# Reading a minibinder's interface with an ArsR family regulator

The starting design is an 85-residue helical minibinder that sits against an ArsR family transcriptional regulator from Pseudomonadota. All structures and binding effects here are computed, not measured.

Target: MDIKQAVPALGALAHASRLAIFRHLVELGPEGAFPGELIEKFELPAATLSFHLKNLAHAGLIEGEQQGRYIRYRANFQQMQGLVDYLTQHCCGGDRSKCFGK

Starting design: GNRERIRRRLLAIPEEYLKAFEKAAKEDPEEEIIEARDLTRSFVERFFRGRRLPREAAEFIMELLEMEYPRDEAEQYKELIREQI

Predicted structure:
């Protein structure tokens, strides 16, 4: 991941609802969730949830997969790990123990 | 038939979207949410009158339908929307 991918990803996560939705999909793992499950959990109008899912998907943070008649959404774990790696790249001059001791 | 059922749904869904975004924009007036409300409002004001849709508004509504509805159902809605772009 480079800065051109990282900035849009951070922008998509810079909203309370989108961050909460993304973290929930991360916790669910590869199984992900259908929109109806997310609407119920977060108590959001369907349009508002769809809007947030669109923003997360455009940033590459989630993926939709047609499963039968419905779309299942899941976190893109490679993109998530790539963002974390980018943000922590060369931490403390390449010596993490200098900053994260134990 | 089926086309009339799809048309009736498409008369209702964008109005529900507009209500949701109007409420969201009032409670959380962030730029992205305000833009979503404005695109949805533009769609609603034109679609039901049979007028040409601004491409941006049409594409926004079609993307929301893709995120919310099954592929086969979303494609039916999008086909009707494309006829008015």
């Amino acid at each position: 991941m480079d800065i051109k991918q990282a900035v849009p990803a951070l922008g998509a996560l810079a909203h309370a609802s989108r961050l909460a939705i993304f973290r929930h999909l991360v916790e669910l793992g590869p199984e992900g969730a259908f929109p109806g499950e997310l609407i119920e959990k977060f108590e959001l109008p369907a349009a508002t949830l769809s809007f947030h899912l669109k923003n997360l998907a455009h940033a590459g943070l989630i993926e939709g997969e047609q499963q039968g008649r419905y779309i299942r959404y899941r976190a893109n774990f490679q993109q998530m790990q790539g963002l974390v790696d980018y943000l922590t790249q060369h931490c403390c001059g390449g010596d993490r123990s200098k900053c994260f001791g134990k | 038939g089926n086309r009339e059922r799809i048309r009736r749904r498409l008369l209702a869904i964008p109005e529900e979207y507009l209500k949701a975004f109007e409420k969201a924009a009032k409670e959380d007036p962030e730029e992205e949410i305000i833009e979503a409300r404005d695109l949805t409002r533009s769609f609603v004001e034109r679609f039901f009158r049979g007028r040409r849709l601004p491409r941006e508004a049409a594409e926004f509504i079609m993307e929301l339908l893709e995120m919310e509805y099954p592929r086969d159902e979303a494609e039916q809605y999008k086909e009707l929307i494309r006829e008015q772009i």

Binder residues F21, E32, A36, F60 and L64 surround target F51. Helix 3 lies along target S50 and K54, while the following loop and helix 4 reach target Q66, R69 and Y70.

Residues belong to the binder unless labelled as the target's. Each mutant is compared with the current lead, initially the starting design.

## Helix 3 and its surroundings

What does E68I/Y69E do where helix 3 turns into a loop?

Result: It is computed to be strongly unfavorable. E68 only grazes target A46 and S50, as Y69 does target I71. The mutant cannot be placed reliably, and these light contacts do not explain why.

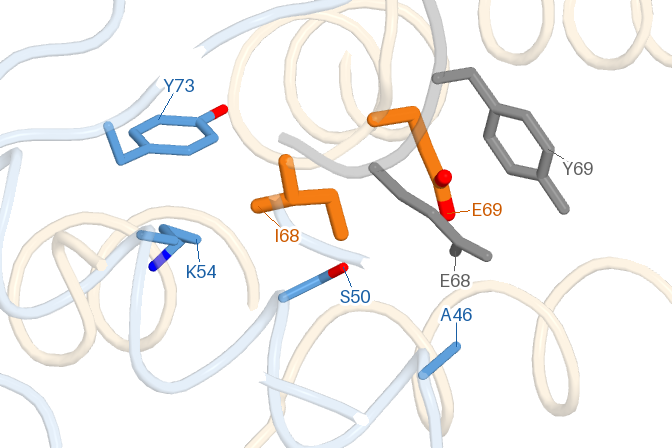
E68I/Y69E overlaid on the earlier pose, with old side chains gray, new ones orange and target A46, S50, K54 and Y73 blue. Dashes in these pictures mark polar contacts in a single prediction; the text follows the consensus of the predictions, so the two can differ.

How does M67I/Y69E fare in the same region?

Result: This pair is also computed to be highly unfavorable. M67 rests against target S50, L53, K54 and Y73, but the mutant has no dependable pose to compare. Both mutants so far contain Y69E, though neither isolates it.

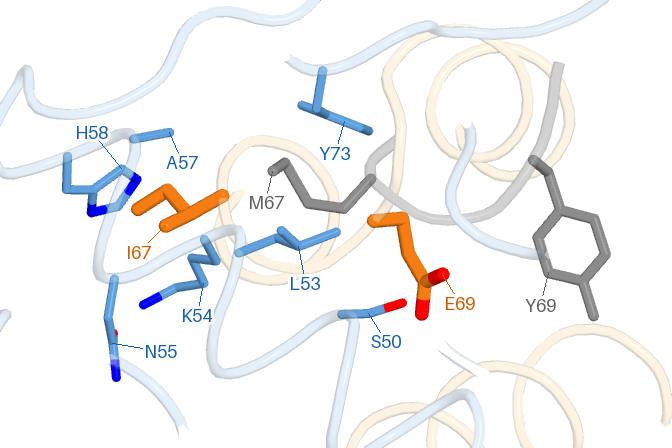
M67I/Y69E overlaid on the earlier pose, near target S50, L53, K54 and Y73.

What if M67I accompanies a different loop substitution, as E30T/M67I?

Result: The mutant is computed to be strongly favorable and becomes the current lead. T30 gives up a faint contact with target H15. I67 keeps methionine's packing partners and adds target P35, though its backbone hydrogen bond to target Y73 goes; E68 settles against target A46. Branched isoleucine may fit this patch well, but the credit belongs to the pair.

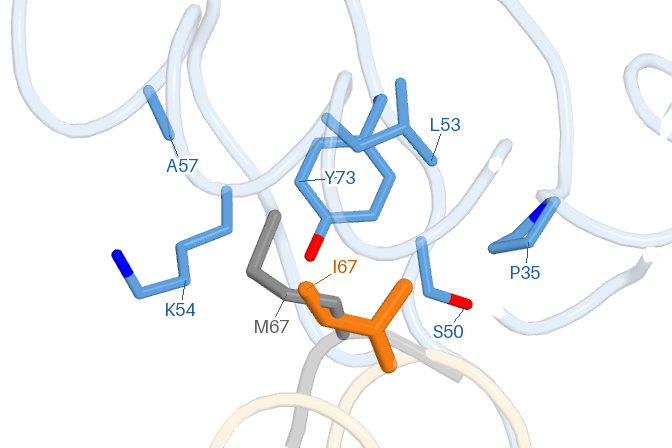
M67I among target P35, S50, L53, K54 and Y73.

What follows from shortening two side chains with E32D/I67V?

Result: The change is computed to be very unfavorable. On helix 2, D32 retains the salt bridge to target R18 and contact with target F51. V67 no longer reaches target P35, and packing elsewhere on target A46, Q66 and Y70 disappears. Valine may be too small here.

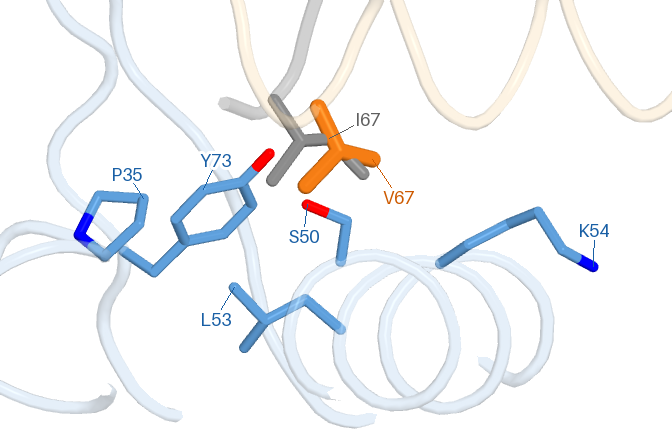
I67V beside target P35, S50, L53, K54 and Y73.

How does E66V/I67L, on helix 3, compare?

Result: It is computed to be markedly unfavorable. Position 66 skims target I71 either way, while L67 loses target P35 and L53. Leucine matches isoleucine in size, so branching may matter, although E66V could contribute.

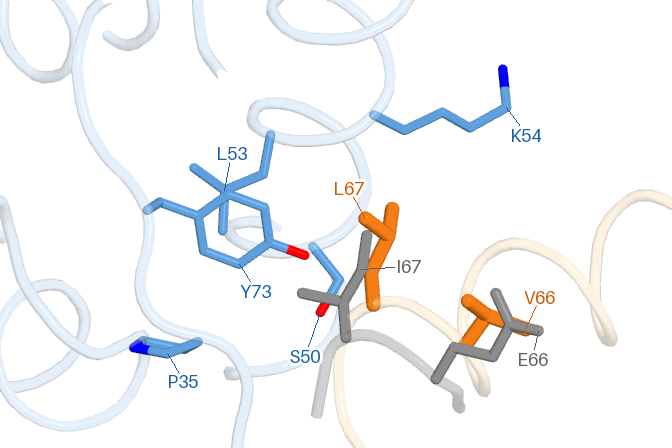
E66V/I67L with target P35, S50, L53, K54 and Y73.

## The approach to helix 4

What does E66D/P70I do to helix 3 and the following loop?

Result: The pair is computed to be unfavorable. D66 remains peripheral, and I70 adds target Q66 to proline's partners, target R69 and Y70. Despite other gains, I67 loses target P35, E68 loses target A46 and R71 loses target Q66, suggesting a shifted fit.

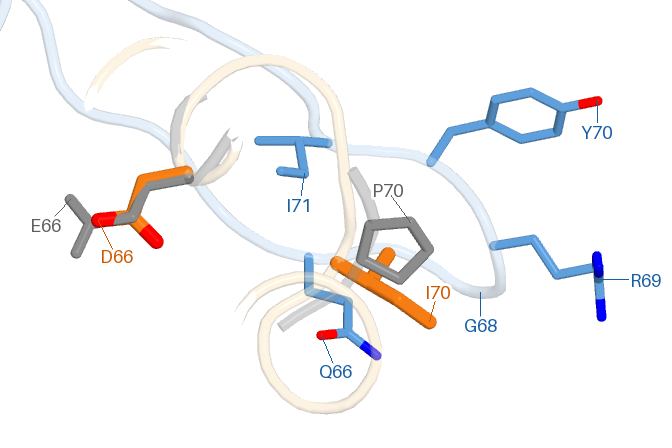
E66D/P70I near target Q66, R69 and Y70, with the old binder overlaid on the new pose.

What happens when R71E/D72E starts helix 4 with glutamates?

Result: This is computed to be strongly unfavorable. Position 71 trades packing on target Q66 and a backbone hydrogen bond with target R69 for a backbone hydrogen bond to target Q66. E72 loses aspartate's salt bridge to target R69, so negative charge alone seems insufficient.

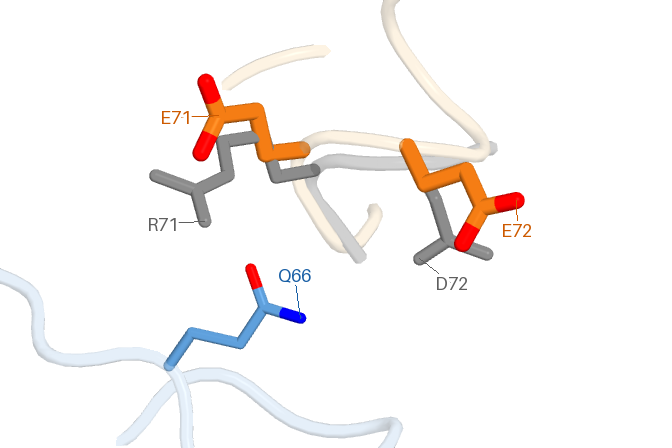
R71E/D72E near target Q66, with the old binder overlaid on the new pose.

## Facing the target's F51 helix

How does I33V/L64F, on helices 2 and 3, fare?

Result: It is computed to be highly unfavorable. I33 brushes target H15 and F51, while L64 lies against target S50 and F51. No reliable pose emerges for the mutant; a phenyl ring at 64 might crowd this space.

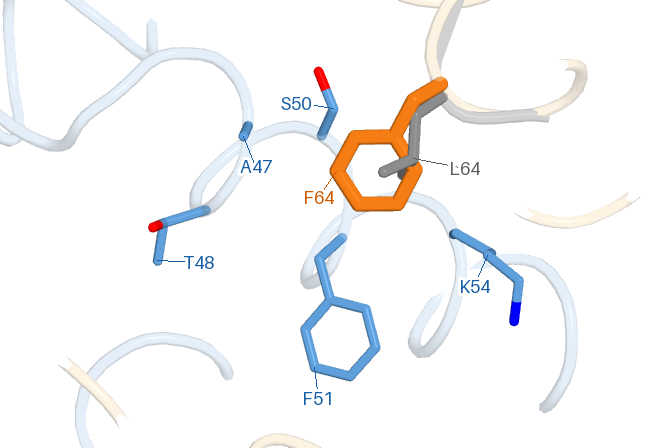
L64F overlaid on the earlier pose, beside target S50, F51 and K54.

What about removing polar groups from helices 1 and 3 with Y17F/E68V?

Result: The mutant is computed to be very unfavorable. Y17 contacts target A47 and E68 contacts target A46 beforehand. Afterwards the binder's placement is uncertain, leaving the cause unresolved.

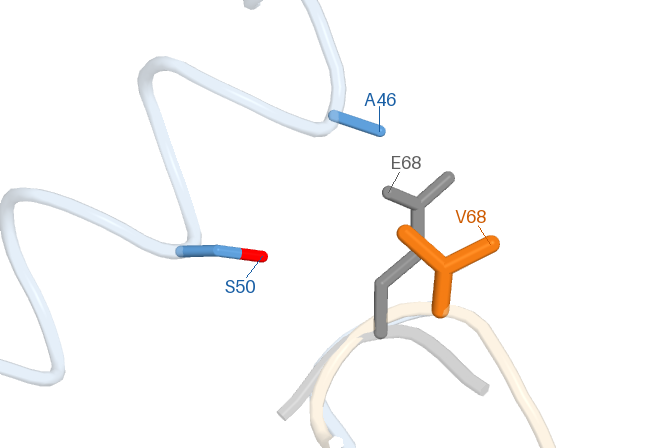
E68V overlaid on the earlier pose, near target A46 and S50.

What does I33M/E68I do on helices 2 and 3?

Result: It is computed to be favorable, and both substitutions join the current lead. M33 turns a glancing contact with target F51 into packing, plausibly through its longer reach. Position 68 moves from target A46 to S50, and E73 gains a salt bridge to target R69, although I67 loses target P35. The contrast with E68I/Y69E suggests that context matters.

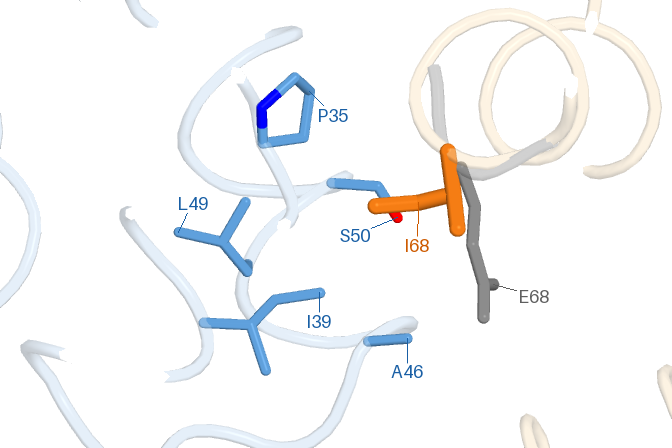
E68I with target P35, I39, A46, L49 and S50.

How do the new charges of Y17E/L64E behave?

Result: They are computed to be strongly unfavorable. E17 still meets target A47. E64 keeps leucine's partners, adding hydrogen bonds to target S50 and F51 and a salt bridge to target K54, while E63 loses its hydrogen bond to target H58. The new bonds may not repay the cost of burying a carboxylate.

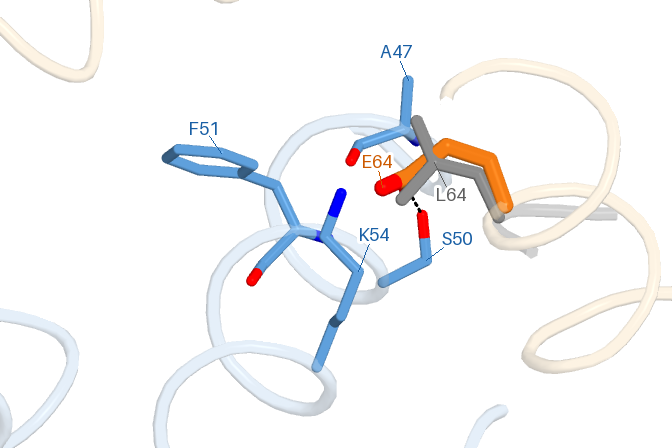
L64E among target A47, S50, F51 and K54.

What comes of I67V/R71E, spanning helices 3 and 4?

Result: This combination is computed to be markedly unfavorable. V67 keeps isoleucine's partners, but E71 only grazes target Q66 and R69, where arginine packs and hydrogen-bonds through its backbone. The bond from E63 to target H58 also goes. Either substitution could be responsible.

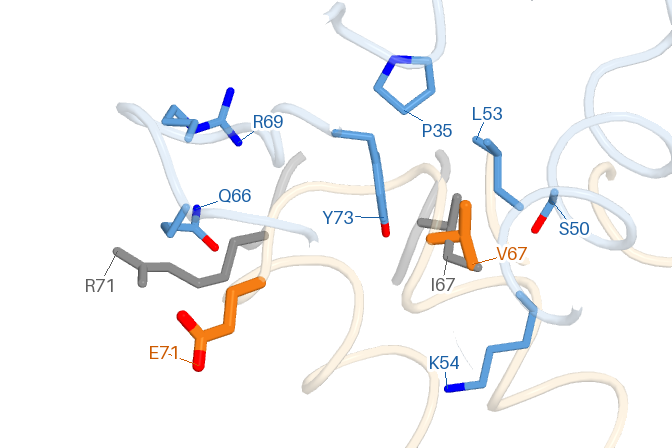
I67V/R71E with target S50, L53, K54, Q66, R69 and Y73.

How does M33R/L64M affect the cluster around target F51?

Result: It is computed to be highly unfavorable. Both original side chains touch that ring, and the mutant finds no convincing placement. Arginine's charge or the loss of leucine's shape might disturb this largely nonpolar cluster.

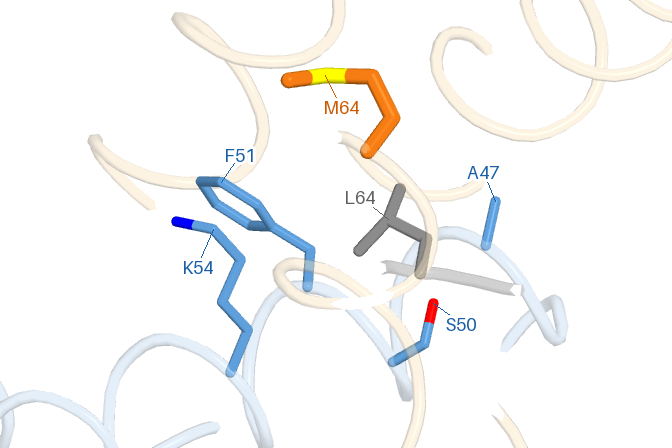
L64M overlaid on the earlier pose, near target A47, S50, F51 and K54.

What if two tyrosines lose their hydroxyls in Y17F/Y69F?

Result: The change is computed to be roughly neutral, so the current lead stays. F17 still rests on target A47, and F69 still skims target R69 and Y70. Neither hydroxyl appears important here.

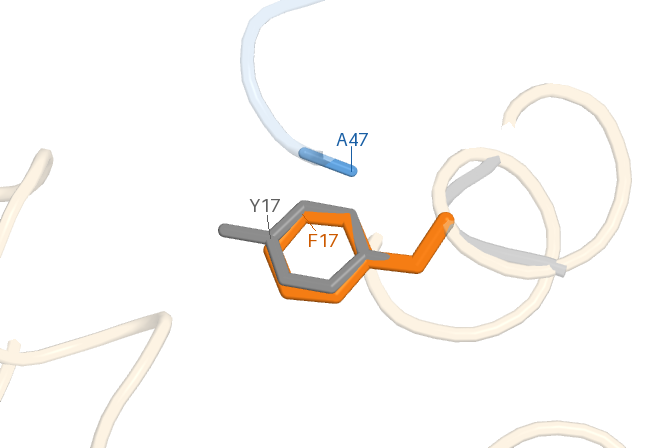
Y17F beside target A47.

And the polar replacements M33S/I67E?

Result: These are computed to be very unfavorable. S33 loses target F51. E67 hydrogen-bonds to target Y73 but stops packing against it and target L53. Lost hydrophobic contact at either site is a plausible cause.

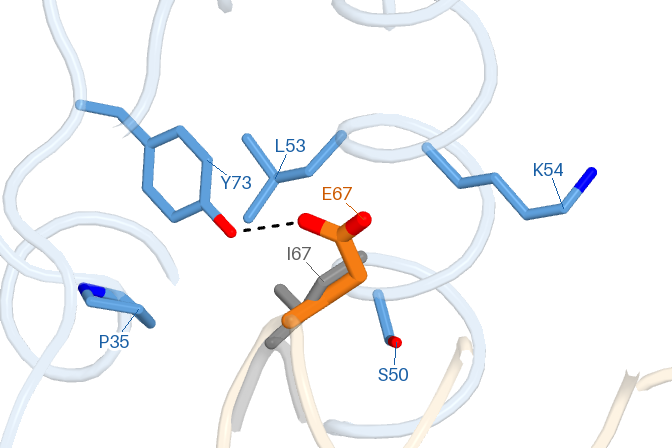
I67E among target P35, S50, L53, K54 and Y73.

## Helix 1 and the stretch from helix 3 to helix 4

What does P14G/Y69E do in helix 1 and the loop after helix 3?

Result: It is computed to be favorable and becomes the current lead. Neither proline nor glycine at 14 touches the target consistently, and position 69 stays peripheral. I68, however, gains target P35 and I39, suggesting an indirect improvement in nonpolar packing. Y69E also occurs in unfavorable mutants, so it cannot be credited alone.

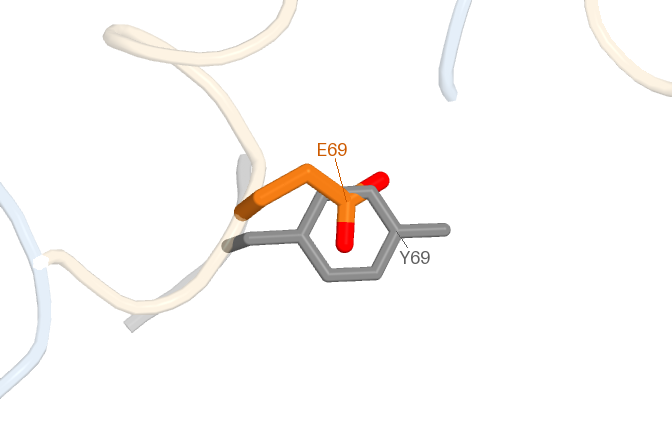
Y69E, with no target residue near enough to be drawn.

How does F21K/R71Q, on helices 1 and 4, compare?

Result: The pair is computed to be strongly unfavorable. F21 covers target A47 and F51, and R71 engages target Q66 and R69. With no trustworthy mutant pose, disruption at either site remains an inference.

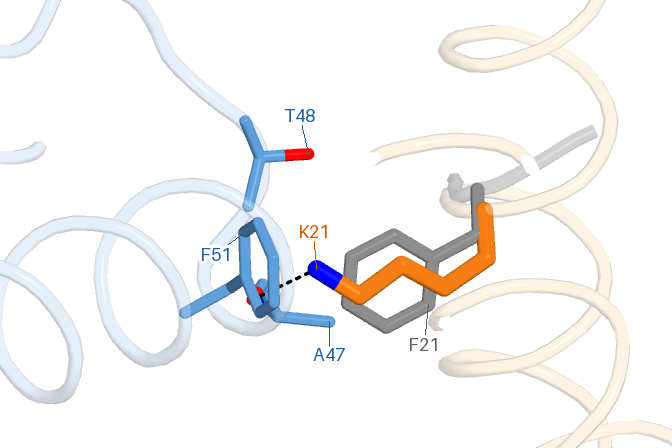
F21K near target A47, T48 and F51.

What does F60I/I68W do along helix 3?

Result: It is computed to be highly unfavorable. F60 lies against target F51 and K54, and I68 against target P35, I39, A46 and S50. The mutant cannot be positioned reliably; isoleucine may cover too little at 60, or tryptophan may be too bulky at 68.

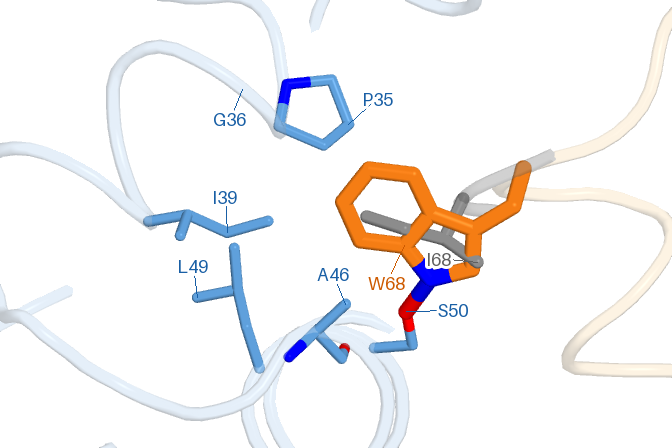
I68W overlaid on the earlier pose, near target P35, I39, A46 and S50.

## The whole interface

The best design carries P14G/E30T/I33M/M67I/E68I/Y69E. It is computed to be far more favorable than the start, with a confidently predicted interface.

Final design: GNRERIRRRLLAIGEEYLKAFEKAAKEDPTEEMIEARDLTRSFVERFFRGRRLPREAAEFIMELLEIIEPRDEAEQYKELIREQI

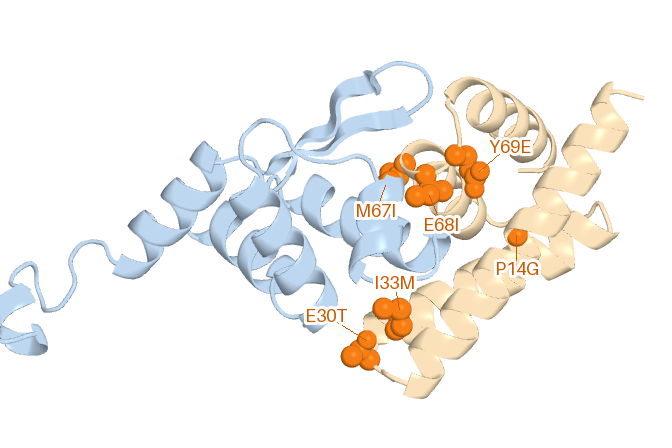
The final complex, with the target pale blue, the binder pale orange and side chains that differ from the start as orange spheres.

The predictions favor a nonpolar cradle for target F51, built from F21, M33, A36, F60 and L64. They favor isoleucine at 67, against target L53 and Y73, and at 68, against target P35 and I39. Either tyrosine or phenylalanine at 17 suits target A47.

Around this core, the favored design keeps polar partners: D28 for target H15, E32 for target R18, E63 for target H58, R71 for target Q66, and D72 and E73 for target R69.

Because substitutions come in pairs, the warnings are tentative. The predictions argue against charge at 21, 33, 64 or 67, valine or leucine at 67, larger rings at 64 or 68, and replacing F60 or R71. For this target, extra hydrogen bonds are not predicted to make up for well-fitted nonpolar side chains.